# Stepwise mutation of a minibinder against a bacterial DUF4817 protein

Target, a bacterial DUF4817 domain-containing protein (possibly a single domain of it): MAENIDDISINYEDDEGRLLVKELKKEVLTRGSWTTIMFLYQEMDKKTGDYGPPKATIRRYKKQGGYFRPQSKFNISNAKQALKIAEVLSDWFSEEK

Starting minibinder, 90 residues: SSSSSDWDDGGLTIEEQKELIKKAVDILIPLVKKMLSNPKKKPQMPGFKDIFQQLASALKAMLAGLGTDDDLSKEISADLDELDALIDAS

Predicted starting complex, target first:
Amino acid sequence: MAENIDDISINYEDDEGRLLVKELKKEVLTRGSWTTIMFLYQEMDKKTGDYGPPKATIRRYKKQGGYFRPQSKFNISNAKQALKIAEVLSDWFSEEK
Amino acid sequence: SSSSSDWDDGGLTIEEQKELIKKAVDILIPLVKKMLSNPKKKPQMPGFKDIFQQLASALKAMLAGLGTDDDLSKEISADLDELDALIDAS
Repeated sequence: MAENIDDISINYEDDEGRLLVKELKKEVLTRGSWTTIMFLYQEMDKKTGDYGPPKATIRRYKKQGGYFRPQSKFNISNAKQALKIAEVLSDWFSEEK
Repeated sequence: SSSSSDWDDGGLTIEEQKELIKKAVDILIPLVKKMLSNPKKKPQMPGFKDIFQQLASALKAMLAGLGTDDDLSKEISADLDELDALIDAS
């Protein structure tokens, strides 16, 4: 759907306009025709309307026909990628530098 | 001379790849320890566990693929066992 990496988001609204998945932070891990992005997000509890605890996910996209298309699987595939993910987690969840 | 052929990481040697894994584990262990010891600033670990578990599992799989007979690999394996225990405790 997105033509640009900057437009890629995991924000999701239902048919009633409720933001069920709320993106908090975004970190691009790799750029190119295969783009990997780490997101910090929250999910709304439909019963209470409150957001649950923050969660992290890693999503992979393939640029095809001018658009970044989400892929169904992501595997951490090499040590450089694993180290970068650890660094991002440390940055996001450390109390301070 | 490279004997490692299947990791797409820019031609790093087996030993270099193990060093990167060790660096990742060295970042993660104190991070999880700090979150467990400081409840005021602790992120919600139940919502966080999935990414830590996936990362720890990937690091274990990578190490196994590189070979585990040397002293560095034994050290990393012990650290990964500690990391798993810390993640479970969170």

The site centres on a target helix running from A79 to F93, flanked by strand residues A56 and I58 and loop residues I76 and N78. Binder helix 1 lies along this helix, while helix 2 touches both the helix and its flanks. The structures and outcomes reported here are computed predictions, plausible but not verified by measurement. Each step mutates the baseline, meaning the best design so far.

## Step 1: D9->E and L31->M

Binder loop residue D9 hydrogen-bonds through its backbone to target K80, and L31 in helix 1 rests against target L89, S90 and F93. Together, D9->E and L31->M lower predicted affinity, and both are dropped. No reliable pose emerges. Flexible methionine may fit the hydrophobic patch less well than leucine, but the two effects cannot be separated.

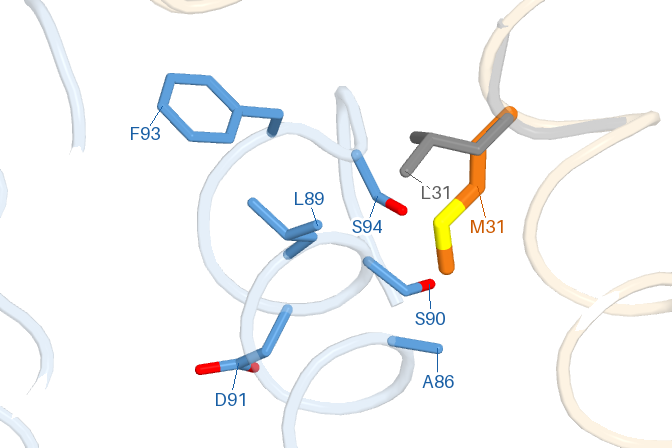
L31->M near target L89, S90 and F93, with the old side chain gray, the new one orange and target residues blue. Dashes in these pictures mark polar contacts in a single prediction; the text goes by what most predictions agree on, which may be fewer bonds.

## Step 2: A24->W

A24, in binder helix 1, sits against target L83. The predicted change in binding for A24->W is a decrease, so alanine stays. The variant cannot be placed with confidence, perhaps because the closely apposed helices leave too little room for an indole ring.

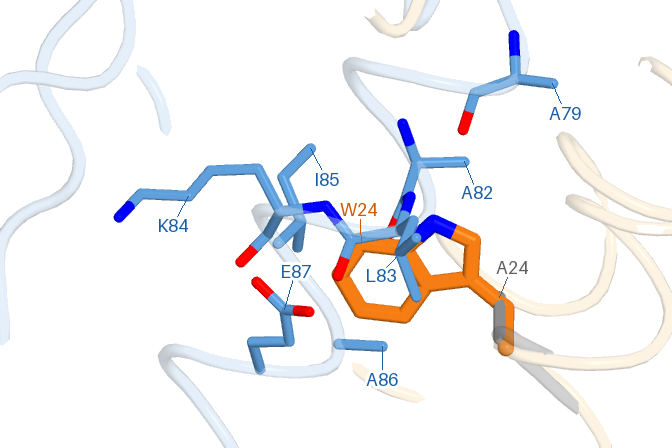
A24->W beside target A82, L83 and A86.

## Step 3: I27->S

One turn along helix 1, I27 covers target A86. With I27->S installed, the design is expected to be an inferior binder, and the baseline stands. Its binding mode is uncertain. Small, polar serine probably cannot replace the hydrophobic cover that isoleucine provides.

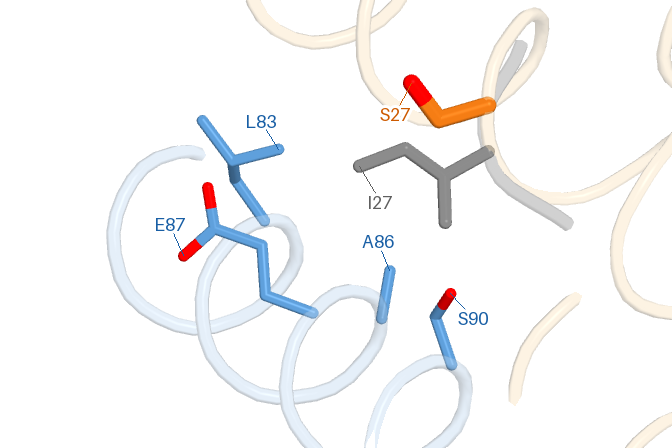
I27->S with target L83, A86, E87 and S90.

## Step 4: L20->N and I21->R

In helix 1, L20 contacts target A79 and K80, while I21 only grazes A79. The variant carrying L20->N and I21->R is predicted to bind worse and is set aside. It has no dependable pose. Lost nonpolar packing at position 20, or added positive charge near target K80, could be responsible.

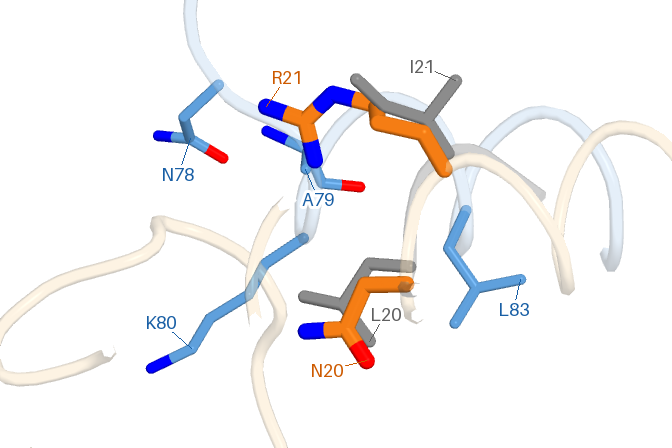
L20->N and I21->R near target N78, A79, K80 and L83.

## Step 5: K41->M

K41, in the loop between binder helices 1 and 2, makes only glancing contact with target E95. Under K41->M, modelled affinity goes up, and the variant becomes the baseline.

M41 now lies against target F93, and the affinity of a thioether for an aromatic ring plausibly explains the predicted gain. Elsewhere, binder G47 forms a backbone-to-backbone hydrogen bond with target A56, and binder F48 and M62 reach target L40 and S77, respectively. Binder L55 loses contact with target A86.

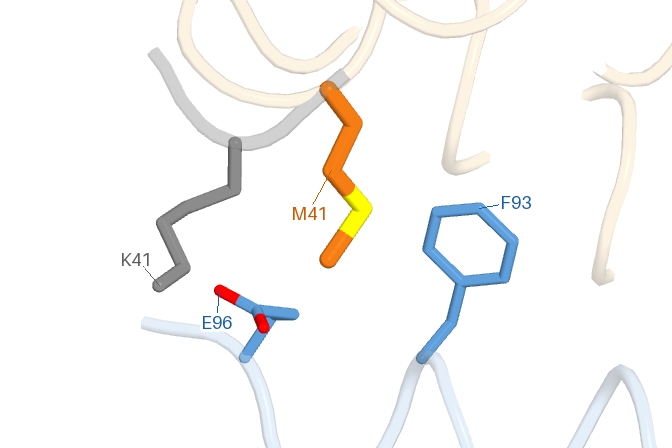
K41->M beside target F93 and E96.

## Step 6: D9->N, L36->Q, M41->K and Q44->Y

In this baseline, binder D9 brushes target N78 and K80, and L36 in helix 1 has no lasting contact. Binder M41 meets target F93, and Q44 in helix 2 meets target P54. The four mutations raise predicted affinity, and all are carried forward.

N9 settles against target N78, and Y44 spans target P54 and F93, while Q36 stays off the interface. The restored K41 both contacts F93 and hydrogen-bonds to its backbone. Tyrosine's broad ring and lysine's combination of aliphatic stem and polar tip may suit this corner, although no single mutation can be credited. Methionine at position 41 is evidently dispensable in this setting.

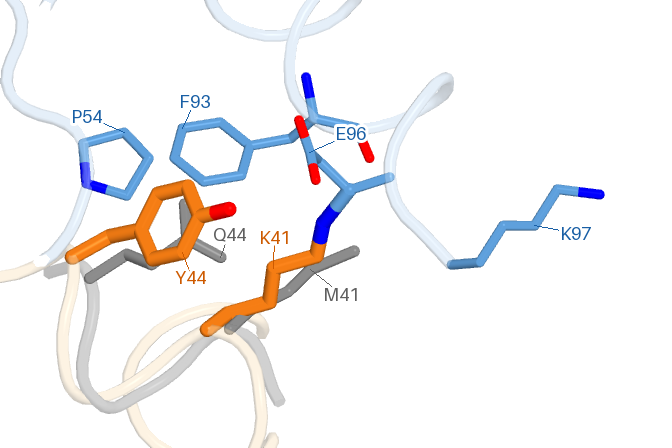
M41->K and Q44->Y with target P54, F93, E96 and K97.

## Step 7: E19->A and F48->L

E19 in helix 1 has no consistent target partner, whereas F48 in helix 2 touches target L40, K55, A56 and L89. The computed change in binding for E19->A with F48->L is an increase, and both enter the baseline.

L48 contacts target A56 and F93, and A19 remains unengaged. The bond between binder G47 and target A56 disappears, but binder W7 gains packing against target F74 and a backbone hydrogen bond to target N78. The smaller leucine may let the binder reseat, though E19->A could also contribute.

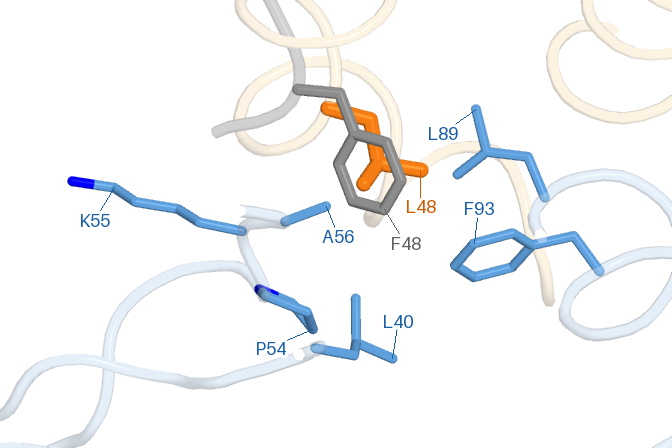
F48->L among target L40, K55, A56, L89 and F93.

## Step 8: W7->H, L31->S, K41->E and I51->L

Binder loop residue W7 nestles among target L29, T30, F74, Q81 and K84 and bonds to N78. Binder L31 meets target L89 and S90, K41 engages target F93 and E95, and I51 in helix 2 touches target A56, I58 and L89. With all four mutations installed, the design is predicted to be a far inferior binder and is discarded.

No trustworthy pose remains. Histidine and serine offer less hydrophobic surface, and glutamate cannot donate lysine's hydrogen bond to the E95 backbone. Any of these, or the altered branching at position 51, may matter.

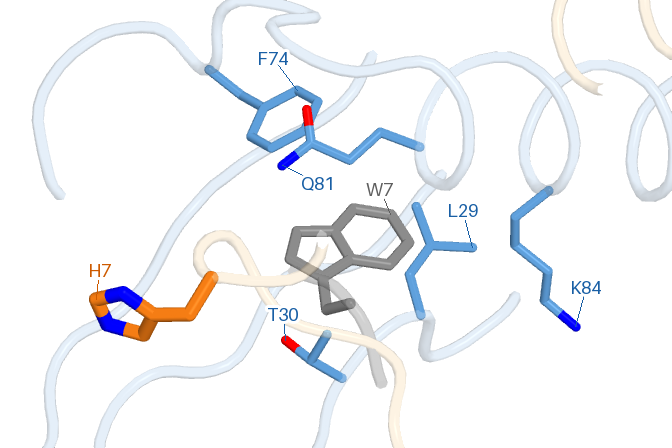
W7->H among target L29, T30, F74, Q81 and K84.

## Step 9: P43->N

P43, near the start of helix 2, skims target P53. The P43->N variant is expected to bind about equally well, so the baseline keeps proline. N43 is just as peripheral, which probably explains the tolerance. Binder L48 gains contact with target K55, while binder K41 stops packing against target F93.

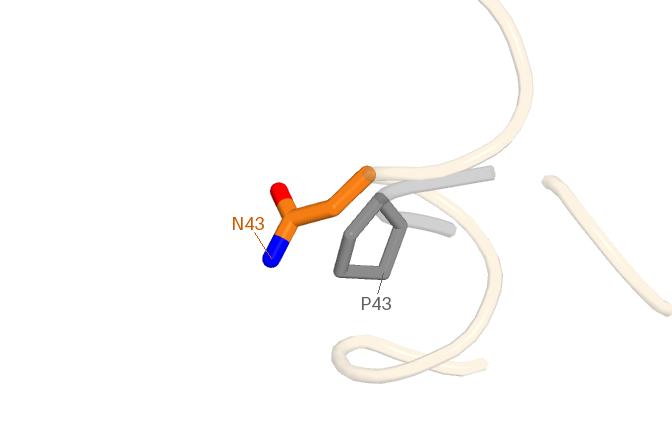
P43->N, with no target residue near enough to be drawn.

## Step 10: N9->G, Q17->A, M35->A and I51->Q

Binder N9 touches target N78. In helix 1, Q17 grazes target A79 and M35 leans on target F93, while I51 in helix 2 contacts target A56, I58 and L89. Under these four mutations, predicted affinity goes down sharply, and none is kept. The complex is too uncertain for contacts to be assigned. A polar amide in the hydrophobic patch at position 51 and lost cover over F93 are both plausible causes.

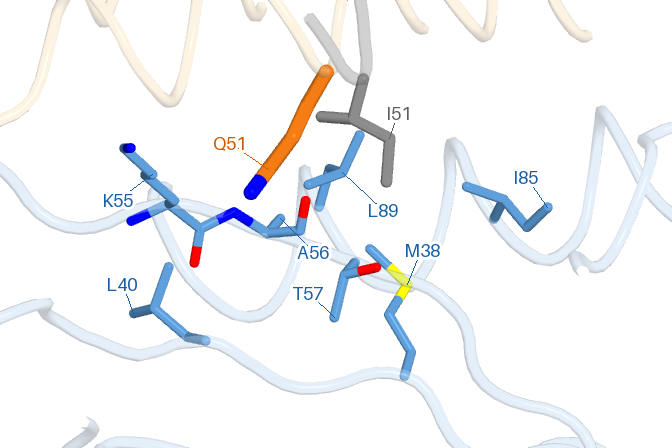
I51->Q near target L40, A56, I85 and L89.

## Step 11: L55->I and M62->A

In helix 2, L55 fits against target I76, A82 and I85, and M62 stretches along target I76 to A79. Combining L55->I and M62->A greatly lowers modelled affinity, leaving the baseline unchanged. No clear binding mode results. Alanine lacks methionine's reach and isoleucine moves bulk toward the backbone, so either could disturb the packing.

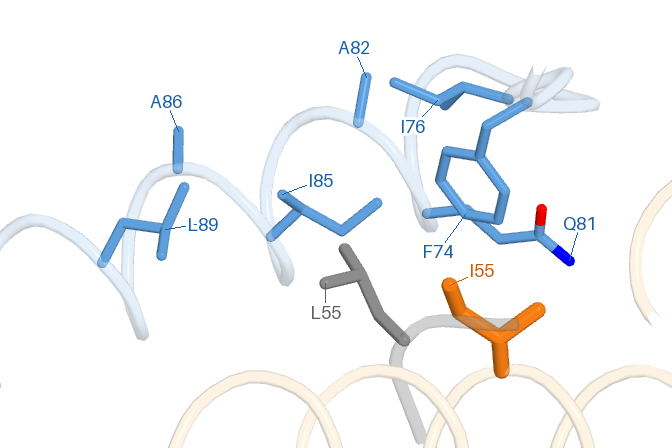
L55->I with target F74, I76, A82 and I85.

## Step 12: K23->H

K23 in helix 1 lies across target L83. The predicted change in binding for K23->H is a large decrease, and lysine is retained. The variant has no reliable pose. A short, rigid imidazole probably cannot drape over L83 as lysine's chain does, and losing positive charge near target E87 may add to the cost.

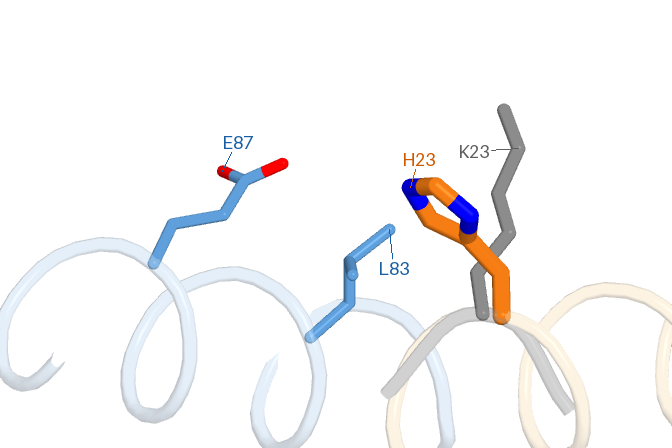
K23->H beside target L83 and E87.

## Step 13: N9->D and L48->F

These mutations restore two starting residues. Binder N9 touches target N78, and L48 touches target A56 and F93. With N9->D and L48->F installed, the design is expected to be an inferior binder and is not adopted.

D9 still meets N78, F48 adds target L40, K55 and L89, and binder G47 regains its bond to A56. However, binder W7 loses target F74, and binder D8 loses its backbone hydrogen bond to target K80. As in step 7, phenylalanine seems to gain local contacts at the expense of the N-terminal loop, though neither step isolates it.

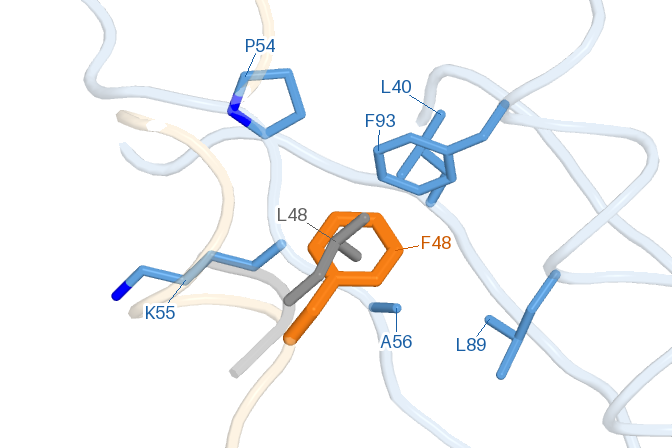
L48->F among target L40, K55, A56, L89 and F93.

## Step 14: L12->V and A58->V

Binder loop residue L12 rests on target K80, and A58 in helix 2 abuts target I76. The double variant is predicted to bind far worse, so neither valine is kept. Its placement is unresolved. Valine may be too short at position 12, too bulky at position 58, or both.

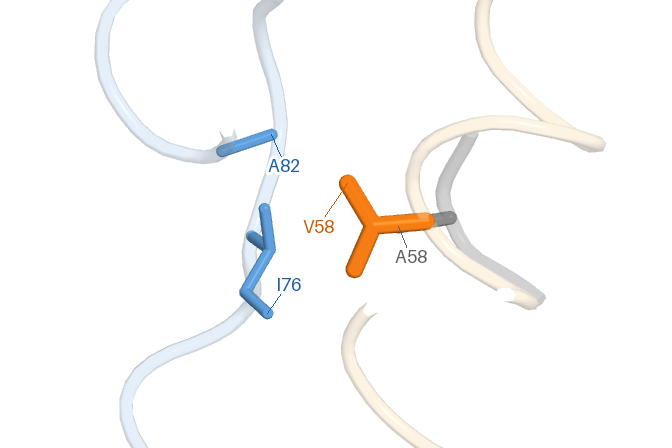
A58->V next to target I76 and A82.

## Step 15: T13->S

T13, in the loop preceding helix 1, makes no persistent target contact. Under T13->S, computed affinity goes up, and the variant becomes the baseline. S13 likewise stays clear of the target, while binder N38, in another loop, gains a hydrogen bond to target E96. The contacts do not explain how removing this methyl group helps.

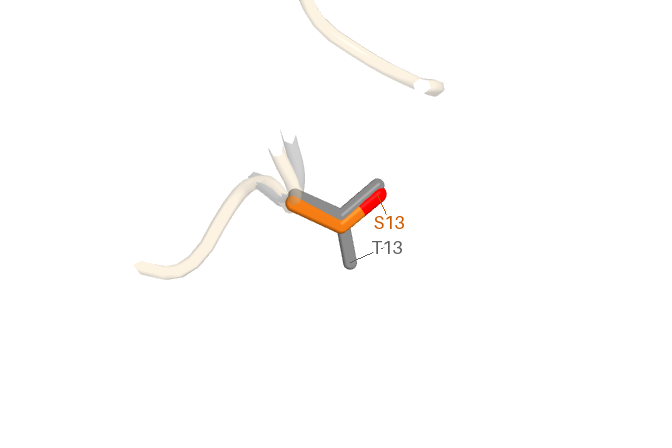
T13->S, with no target residue close enough to appear.

## Step 16: D6->S and L55->I

Binder loop residue D6 lightly touches target K80, and L55 in helix 2 contacts target I76, A82 and I85. Together, D6->S and L55->I steeply lower predicted affinity and are rejected.

I55 keeps leucine's partners and adds target A86, binder L48 picks up target A56, and S6 has no stable contact. Binder S5, however, loses its backbone hydrogen bond to K80, and W7 parts from target F74 and K84. A loosened N-terminal loop may explain the decline. Step 11 also casts suspicion on L55->I, but it has a companion mutation each time.

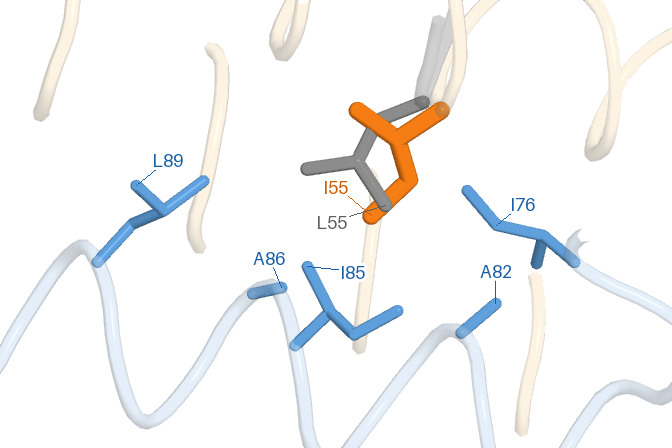
L55->I with target I76, A82, I85 and A86.

## Step 17: I51->T

I51 in helix 2 bridges target strand residues A56 and I58 and helix residue L89. The I51->T variant is predicted to bind far worse, and isoleucine stays. No dependable pose is found. Threonine keeps the beta branch but is smaller and polar, suggesting that this patch needs hydrophobic bulk.

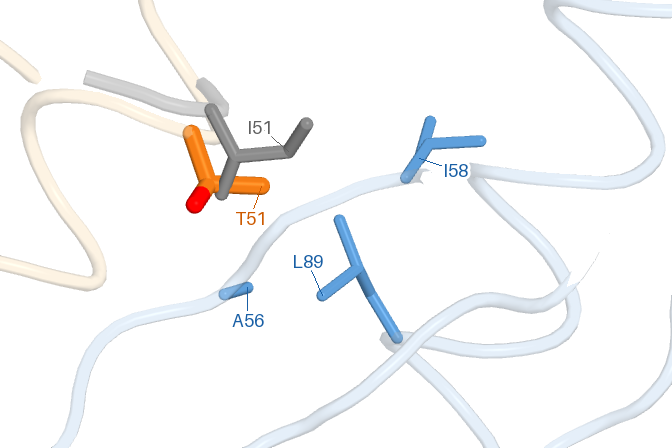
I51->T facing target A56, I58 and L89.

## Final design

The best design overall is the baseline from step 15: SSSSSDWDNGGLSIEEQKALIKKAVDILIPLVKKMQSNPKKKPYMPGLKDIFQQLASALKAMLAGLGTDDDLSKEISADLDELDALIDAS

It carries D9->N, T13->S, E19->A, L36->Q, Q44->Y and F48->L, with position 41 back at its original lysine. Its interface is modelled with confidence, and it is predicted to bind far better than the starting design.

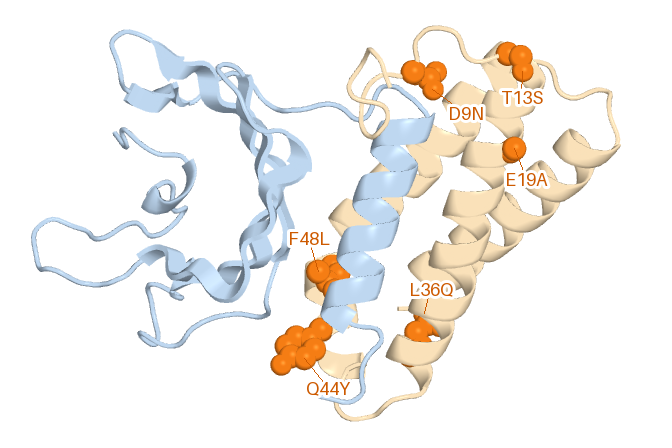
The final complex, with the target pale blue, the binder pale orange and side chains that differ from the start as orange spheres.

## What the predictions favor

The predictions favor a closely fitted, largely hydrophobic face on both binder helices. Single mutations give the clearest evidence, supporting long-chained K23 and small A24 against target L83, nonpolar I27 over target A86, and bulky I51 against target A56, I58 and L89. Combined mutations argue less directly for keeping binder L12, L20, L31, M35, L55, A58 and M62.

At one end of this face, the favored design tucks binder W7 against target F74 and its neighbours, with backbone hydrogen bonds from the same loop to target N78 and K80. At the other, it places leucine at position 48 against target F93 and tyrosine at position 44 against target P54. Binder K34, N38 and K41 hydrogen-bond to the target segment from F93 to E96, and binder K40 forms a salt bridge with E96.

The predictions disfavor polar replacements for the hydrophobic contacts, extra bulk where alanine meets the target, and probably beta branching at position 55. They also disfavor gaining packing on helix 2 at the cost of the N-terminal loop's hold on the target.